# Fitting an antibody Fv to the loops of a cupin domain

A surface built mostly from loops poses a mixed chemical problem. Lysine charges and exposed backbone need polar partners to replace the water they lose, while the rings and small nonpolar side chains between them need close packing. Our target, a bacterial ChrR-like cupin domain-containing protein, presents such a surface to an antibody Fv.

Target sequence: MKEGWFVGDFEPTAYRTPAAEVCFKHHAKGEAWATHYHAMATEINLVVRGTMRANGQEFREGDIFVVDPGEVIAPEFLSDCELVVVKVPSLPGDKYPA

Starting Fv: VH: QVQLVESGPGLVQPSQSLSITCTVSGFPLSKSIIHWVRQSPGKGLEWLGVIFVGGYTMYNAAFISRLSITKDNSKSQVFFKMNSLQPNDTAVYYCDRVGLTPVRDVYWGQGTLVTVSA VL: DVLMTQSPLSLPVSLGDQASISCRSSQTVEDEDGINLLEWYLQKPGQSPKLLIYKASKRTYGVPDRFSGSGSGTDFTLKISRVEAEDLGVYYCFQNLHLPFTFGGGTKLEIK

All structures and binding effects here are computed, and none comes from experiment. Numbering runs sequentially along each chain, and residues marked heavy or light belong to the antibody. Each variant is built on and compared with the reference, the best design so far.

## The light CDR1 loop and the target's lysines

For light p.Asp33Tyr with light p.Gly34Leu, the predicted binding outlook is strongly negative. In the reference, light Asp33 forms salt bridges with target Lys25 and Lys95 and hydrogen bonds to target Trp5, while light Gly34 only grazes target Glu3. The variant has no reliable pose. Losing the charge is a plausible cause, but the added leucine could also contribute.

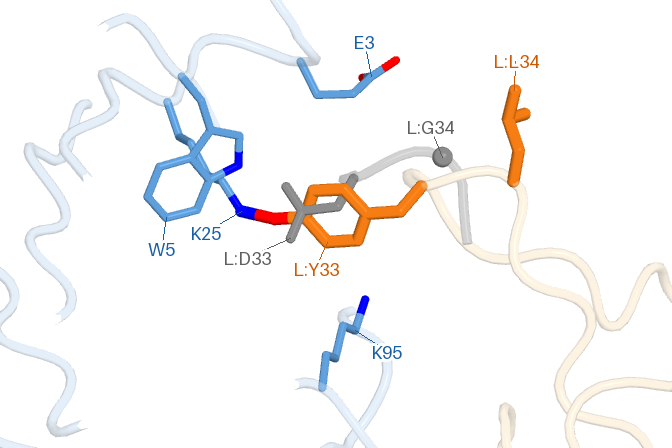
Light p.Asp33Tyr and p.Gly34Leu near target Glu3, Trp5, Lys25 and Lys95, with old side chains gray, new ones orange and target residues blue. The close-ups each come from a single predicted structure, whose polar contacts are dashed; the text goes by what most predictions agree on, which may be fewer bonds.

## Heavy CDR2 and the target's tail

The heavy p.Phe52Arg variant is predicted to lose much of its affinity. Heavy Phe52 lies against target Thr35, Val72 and Ala74, and with arginine the complex cannot be placed confidently. This largely nonpolar patch probably offers a charge too little compensation for shedding its water.

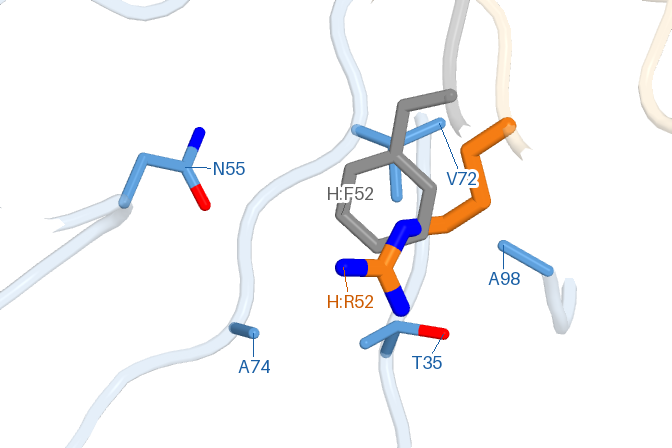
Heavy p.Phe52Arg beside target Thr35, Asn55, Val72 and Ala74.

The computed outcome of heavy p.Thr101Trp with light p.Lys55Tyr is a large loss of binding. Heavy Thr101, in CDR3, hydrogen bonds through its backbone to target Tyr37. Light Lys55, in CDR2, bonds to the backbone of target Lys95 and rests on target Tyr96. The new rings may crowd this region, but with no dependable pose we cannot blame either one.

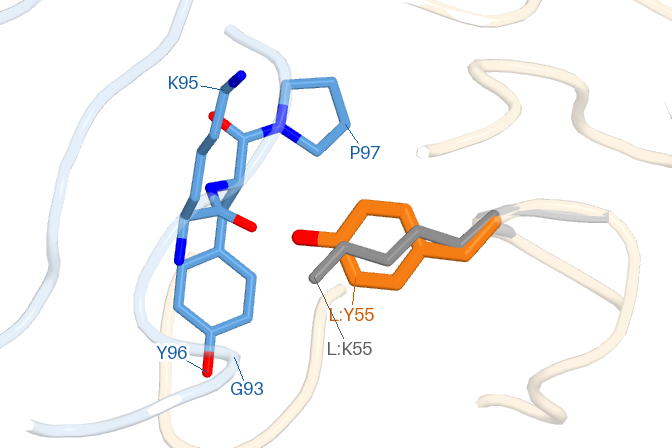
Light p.Lys55Tyr, laid onto the reference pose, with target Gly93, Lys95, Tyr96 and Pro97.

For heavy p.Tyr56Lys, the modelled outlook is negative. Heavy Tyr56 packs against target Asn55, and the lysine variant yields no trustworthy pose. A flexible chain is probably a poor substitute for the flat face of a ring.

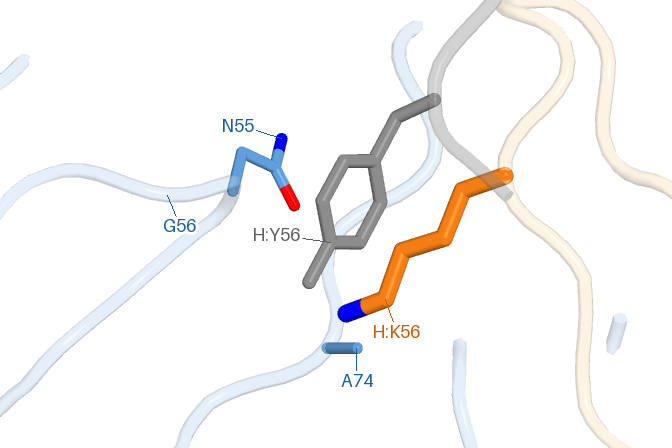
Heavy p.Tyr56Lys near target Asn55, Gly56 and Ala74.

## Around target Pro97 and Tyr96

The light p.Leu37Tyr variant gains predicted affinity and becomes the reference. Leucine at this CDR1 position touches target Pro97, whereas tyrosine keeps that contact and also reaches target Ala34. Aromatic rings pack well on proline, and the longer side chain appears to bridge the two target loops.

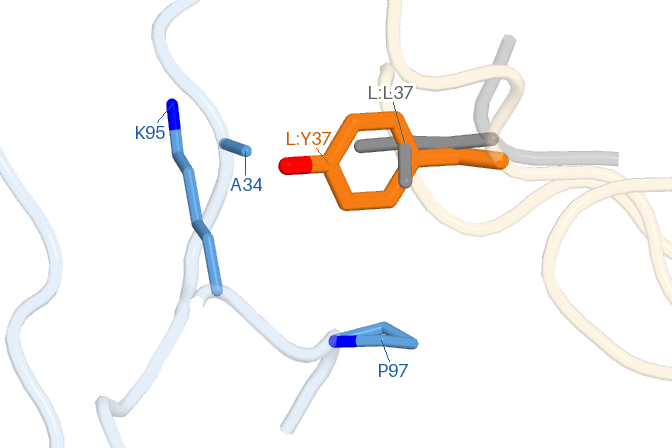
Light p.Leu37Tyr with target Ala34, Lys95 and Pro97.

The predicted outcome of heavy p.Thr101Gly with heavy p.Val103Gly is a gain in binding, and both changes are carried forward. Heavy 101 keeps its backbone bond to target Tyr37, and heavy 103 still only brushes target Tyr96. Heavy Met58 picks up target Thr35, while heavy Pro102 loses its backbone bond to target Tyr96. Glycines may let CDR3 settle more comfortably, though the contacts give no clear explanation and neither change is tested alone.

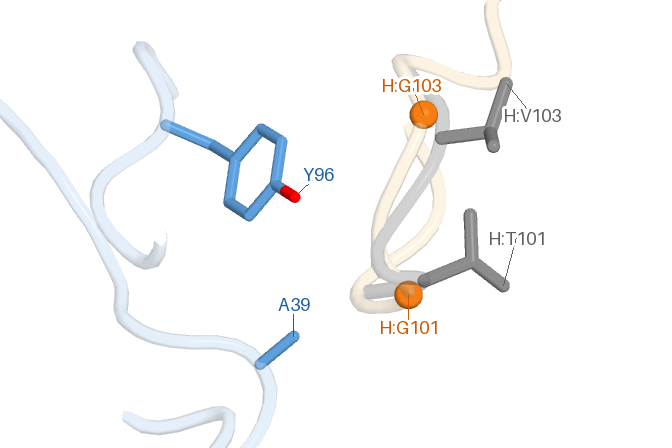
Heavy p.Thr101Gly and p.Val103Gly near target Ala39 and Tyr96.

## The Val72 patch and the Trp33 loop

For heavy p.Phe52Trp with heavy p.Arg104Phe, the computed outlook is negative. The tryptophan gains target Ile73 but gives up target Asn55, which heavy Phe52 now touches in the reference. The new phenylalanine packs against target Tyr37, Tyr96 and Pro97, but cannot replace the arginine's hydrogen bonds to the backbone of target Pro97 and Ala98. Heavy Ile33 and Met58 also lose packing. Either change could be responsible.

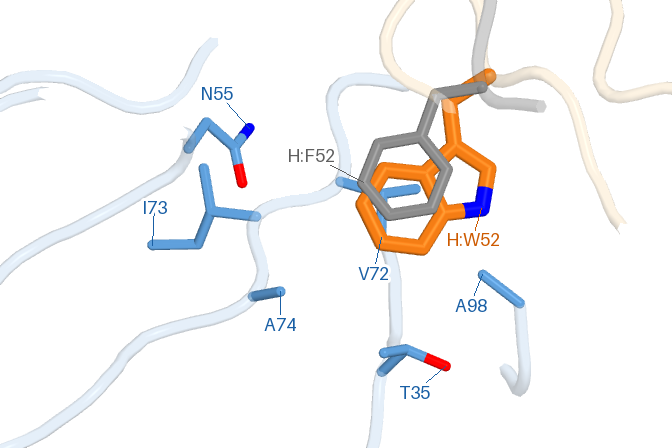
Heavy p.Phe52Trp among target Thr35, Asn55, Val72, Ile73 and Ala74.

The light p.Glu32Gly variant is predicted to gain affinity and takes over as the reference. The glutamate forms a salt bridge with target Lys25, hydrogen bonds to target Trp33 and packs against target His27, whereas glycine hardly meets the target. Yet light Asp31 and Asp33 now pack on target Trp33, and light Leu97 reaches target Ala32. Removing the side chain seems to let its neighbors close in, which may be worth more than the salt bridge.

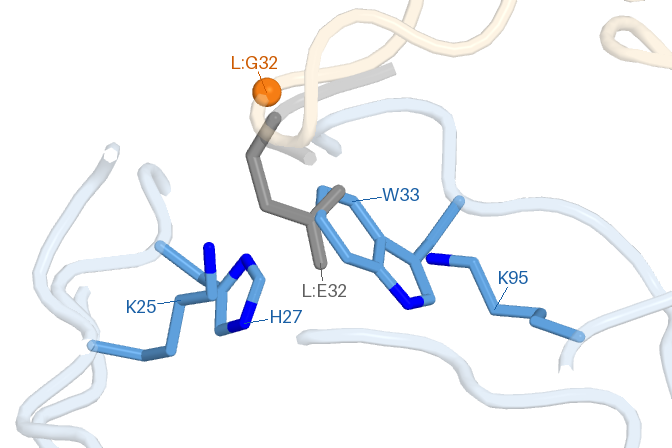
Light p.Glu32Gly near target Lys25, His27, Trp33 and Lys95.

The modelled outcome of light p.Tyr37Phe is a loss of binding. The ring still touches target Ala34 and Pro97, and light Gly32 even gains a backbone bond to target Lys25. The tyrosine hydroxyl therefore seems to matter, although the contacts do not show why.

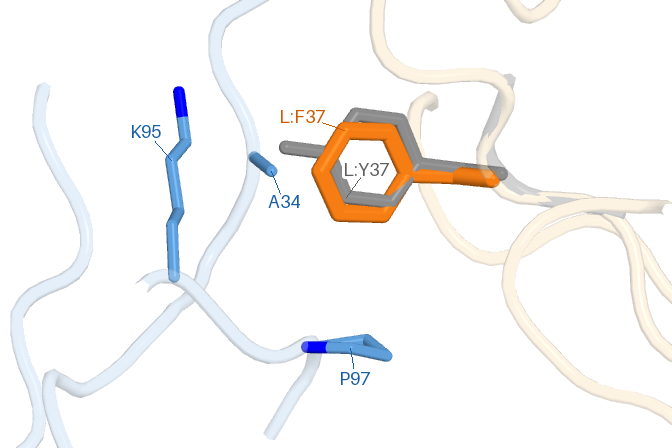
Light p.Tyr37Phe beside target Ala34, Lys95 and Pro97.

For heavy p.Phe52Asn, the predicted outlook is negative. Of the phenylalanine's partners, target Thr35, Asn55, Val72 and Ala74, asparagine retains only Val72. Heavy Tyr56 also slips off target Gly56. A small polar group probably leaves this patch underfilled, so asparagine and arginine both argue for a nonpolar ring.

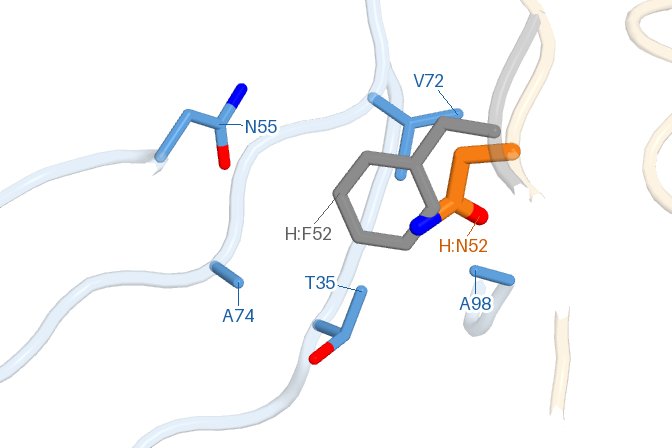
Heavy p.Phe52Asn with target Thr35, Asn55, Val72 and Ala74.

The variant combining light p.Asp33Val and light p.Tyr37Gln suffers a large drop in computed affinity. Valine stays against target Trp33 but forfeits the bonds to target Trp5, Lys25 and Lys95. Glutamine keeps target Ala34 and loses Pro97. Heavy His35 and Gly103 also lose hydrogen bonds to the target's tail. The changes cannot be separated, but both variants lacking light Asp33 fare much worse, consistent with the lysines needing an acid there.

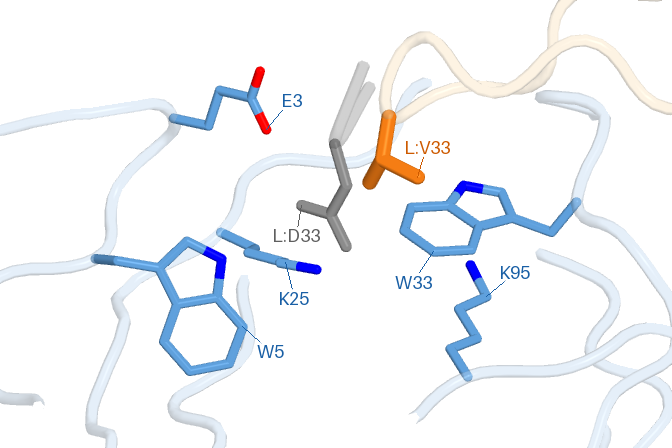
Light p.Asp33Val near target Trp5, Lys25, Trp33 and Lys95.

## The heavy-chain loops from target Ala98 to Asn55

The predicted outcome of heavy p.Gly103Glu is no real change in binding, so the reference keeps its glycine. In that reference, heavy Gly103 has a backbone bond to target Tyr96. Glutamate only skims target Tyr37 and Tyr96, while heavy Pro102 trades its packing on target Tyr96 for a backbone bond. The exchange may roughly balance, and heavy 103 evidently need not be glycine.

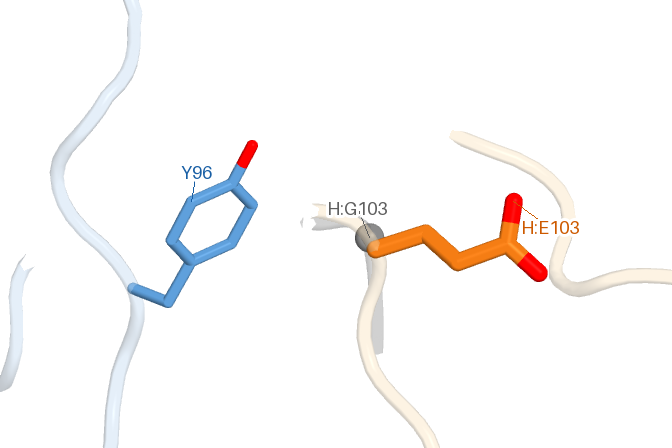
Heavy p.Gly103Glu beside target Tyr96.

For heavy p.His35Gly, the computed outlook is negative. This CDR1 histidine hydrogen bonds to the backbone of target Ala98, while glycine makes no lasting contact. Heavy Arg104 loses its own bond to that residue, and new contacts from heavy Gly103 and light Lys55 apparently do not compensate. The histidine probably helps hold the end of the tail in place.

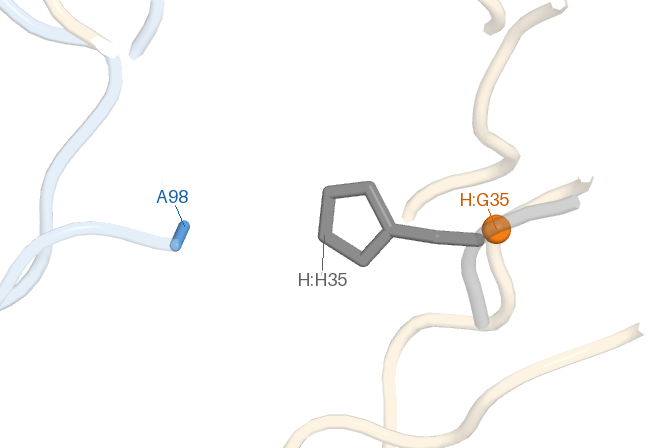
Heavy p.His35Gly next to target Ala98.

The heavy p.Tyr56Leu variant is expected to lose affinity. Leucine keeps target Asn55 but misses Gly56, and heavy Phe52 and Met58 shed some of their packing. Together with the lysine result, this suggests that tyrosine both covers the target loop and supports its CDR2 neighbors.

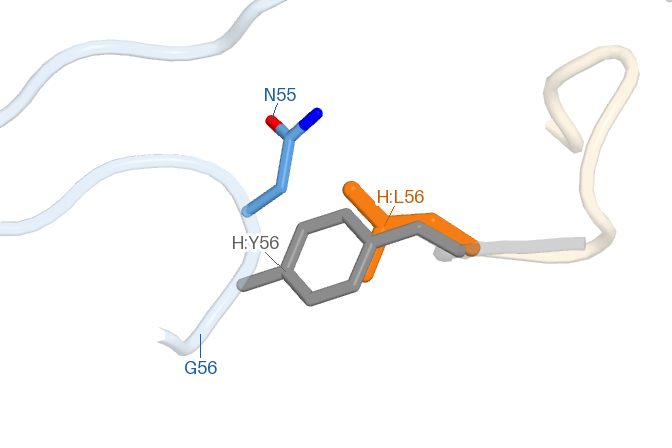
Heavy p.Tyr56Leu against target Asn55 and Gly56.

## Heavy CDR3 along target Tyr37

The modelled outcome of heavy p.Leu100Tyr with heavy p.Gly101Tyr is a loss of binding. Heavy 100 still packs against target Tyr37 and Gly70, and heavy 101 keeps its backbone bond to target Tyr37. Heavy Gly103 gains a backbone bond there too, while heavy Pro102 comes off target Tyr96. The rings find no new partners and may simply be awkward to accommodate, though their individual effects are unknown.

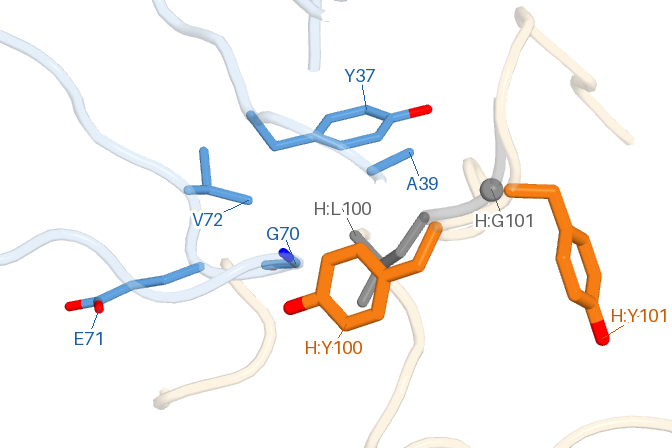
Heavy p.Leu100Tyr and p.Gly101Tyr near target Tyr37, Ala39, Gly70 and Val72.

For heavy p.Gly99Ala with light p.Tyr37Val, the predicted outlook is strongly negative. Alanine preserves the backbone bond to target Tyr37, but valine touches only target Pro97 and no longer reaches Ala34. Heavy Phe52, heavy Met58 and light Asp31 lose contacts as well. The shortened light side chain is a reasonable suspect, though the added methyl in CDR3 may share the cost.

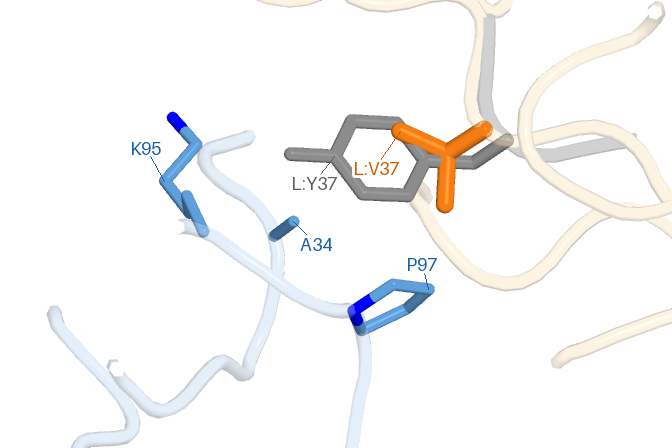
Light p.Tyr37Val with target Ala34, Lys95 and Pro97.

## What this surface wants

The best design carries heavy p.Thr101Gly and p.Val103Gly with light p.Glu32Gly and p.Leu37Tyr. Its predicted binding is far better than that of the starting Fv, and its interface is modelled with confidence.

Its sequence: VH: QVQLVESGPGLVQPSQSLSITCTVSGFPLSKSIIHWVRQSPGKGLEWLGVIFVGGYTMYNAAFISRLSITKDNSKSQVFFKMNSLQPNDTAVYYCDRVGLGPGRDVYWGQGTLVTVSA VL: DVLMTQSPLSLPVSLGDQASISCRSSQTVEDGDGINYLEWYLQKPGQSPKLLIYKASKRTYGVPDRFSGSGSGTDFTLKISRVEAEDLGVYYCFQNLHLPFTFGGGTKLEIK

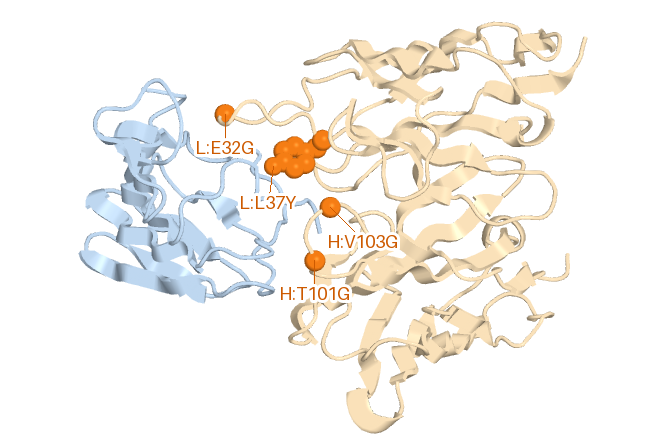
The whole final complex, with the target pale blue, the binder pale orange and side chains that differ from the start as orange spheres.

The predictions favor phenylalanine at heavy 52 over target Thr35, Val72 and Ala74, with tyrosine at heavy 56 covering target Asn55 and Gly56. Light 37 does best as tyrosine, spanning target Ala34 and Pro97. The target's tail appears to want hydrogen-bond donors for its backbone, most clearly heavy His35. Heavy Arg104, light Lys55 and light Asp33, which pairs with target Lys25 and Lys95, also look worth keeping, although each is changed only alongside another residue.

Elsewhere, the predictions favor little bulk. Glycine at light 32 seems to let neighbors reach target Trp33, and heavy CDR3 meets target Tyr37 largely through its backbone, with glycine at heavy 99 and 101 and some latitude at 103. They discourage polar or charged groups at heavy 52, aliphatic chains at heavy 56, and variants that put large rings at heavy 101 or strip the acid from light 33.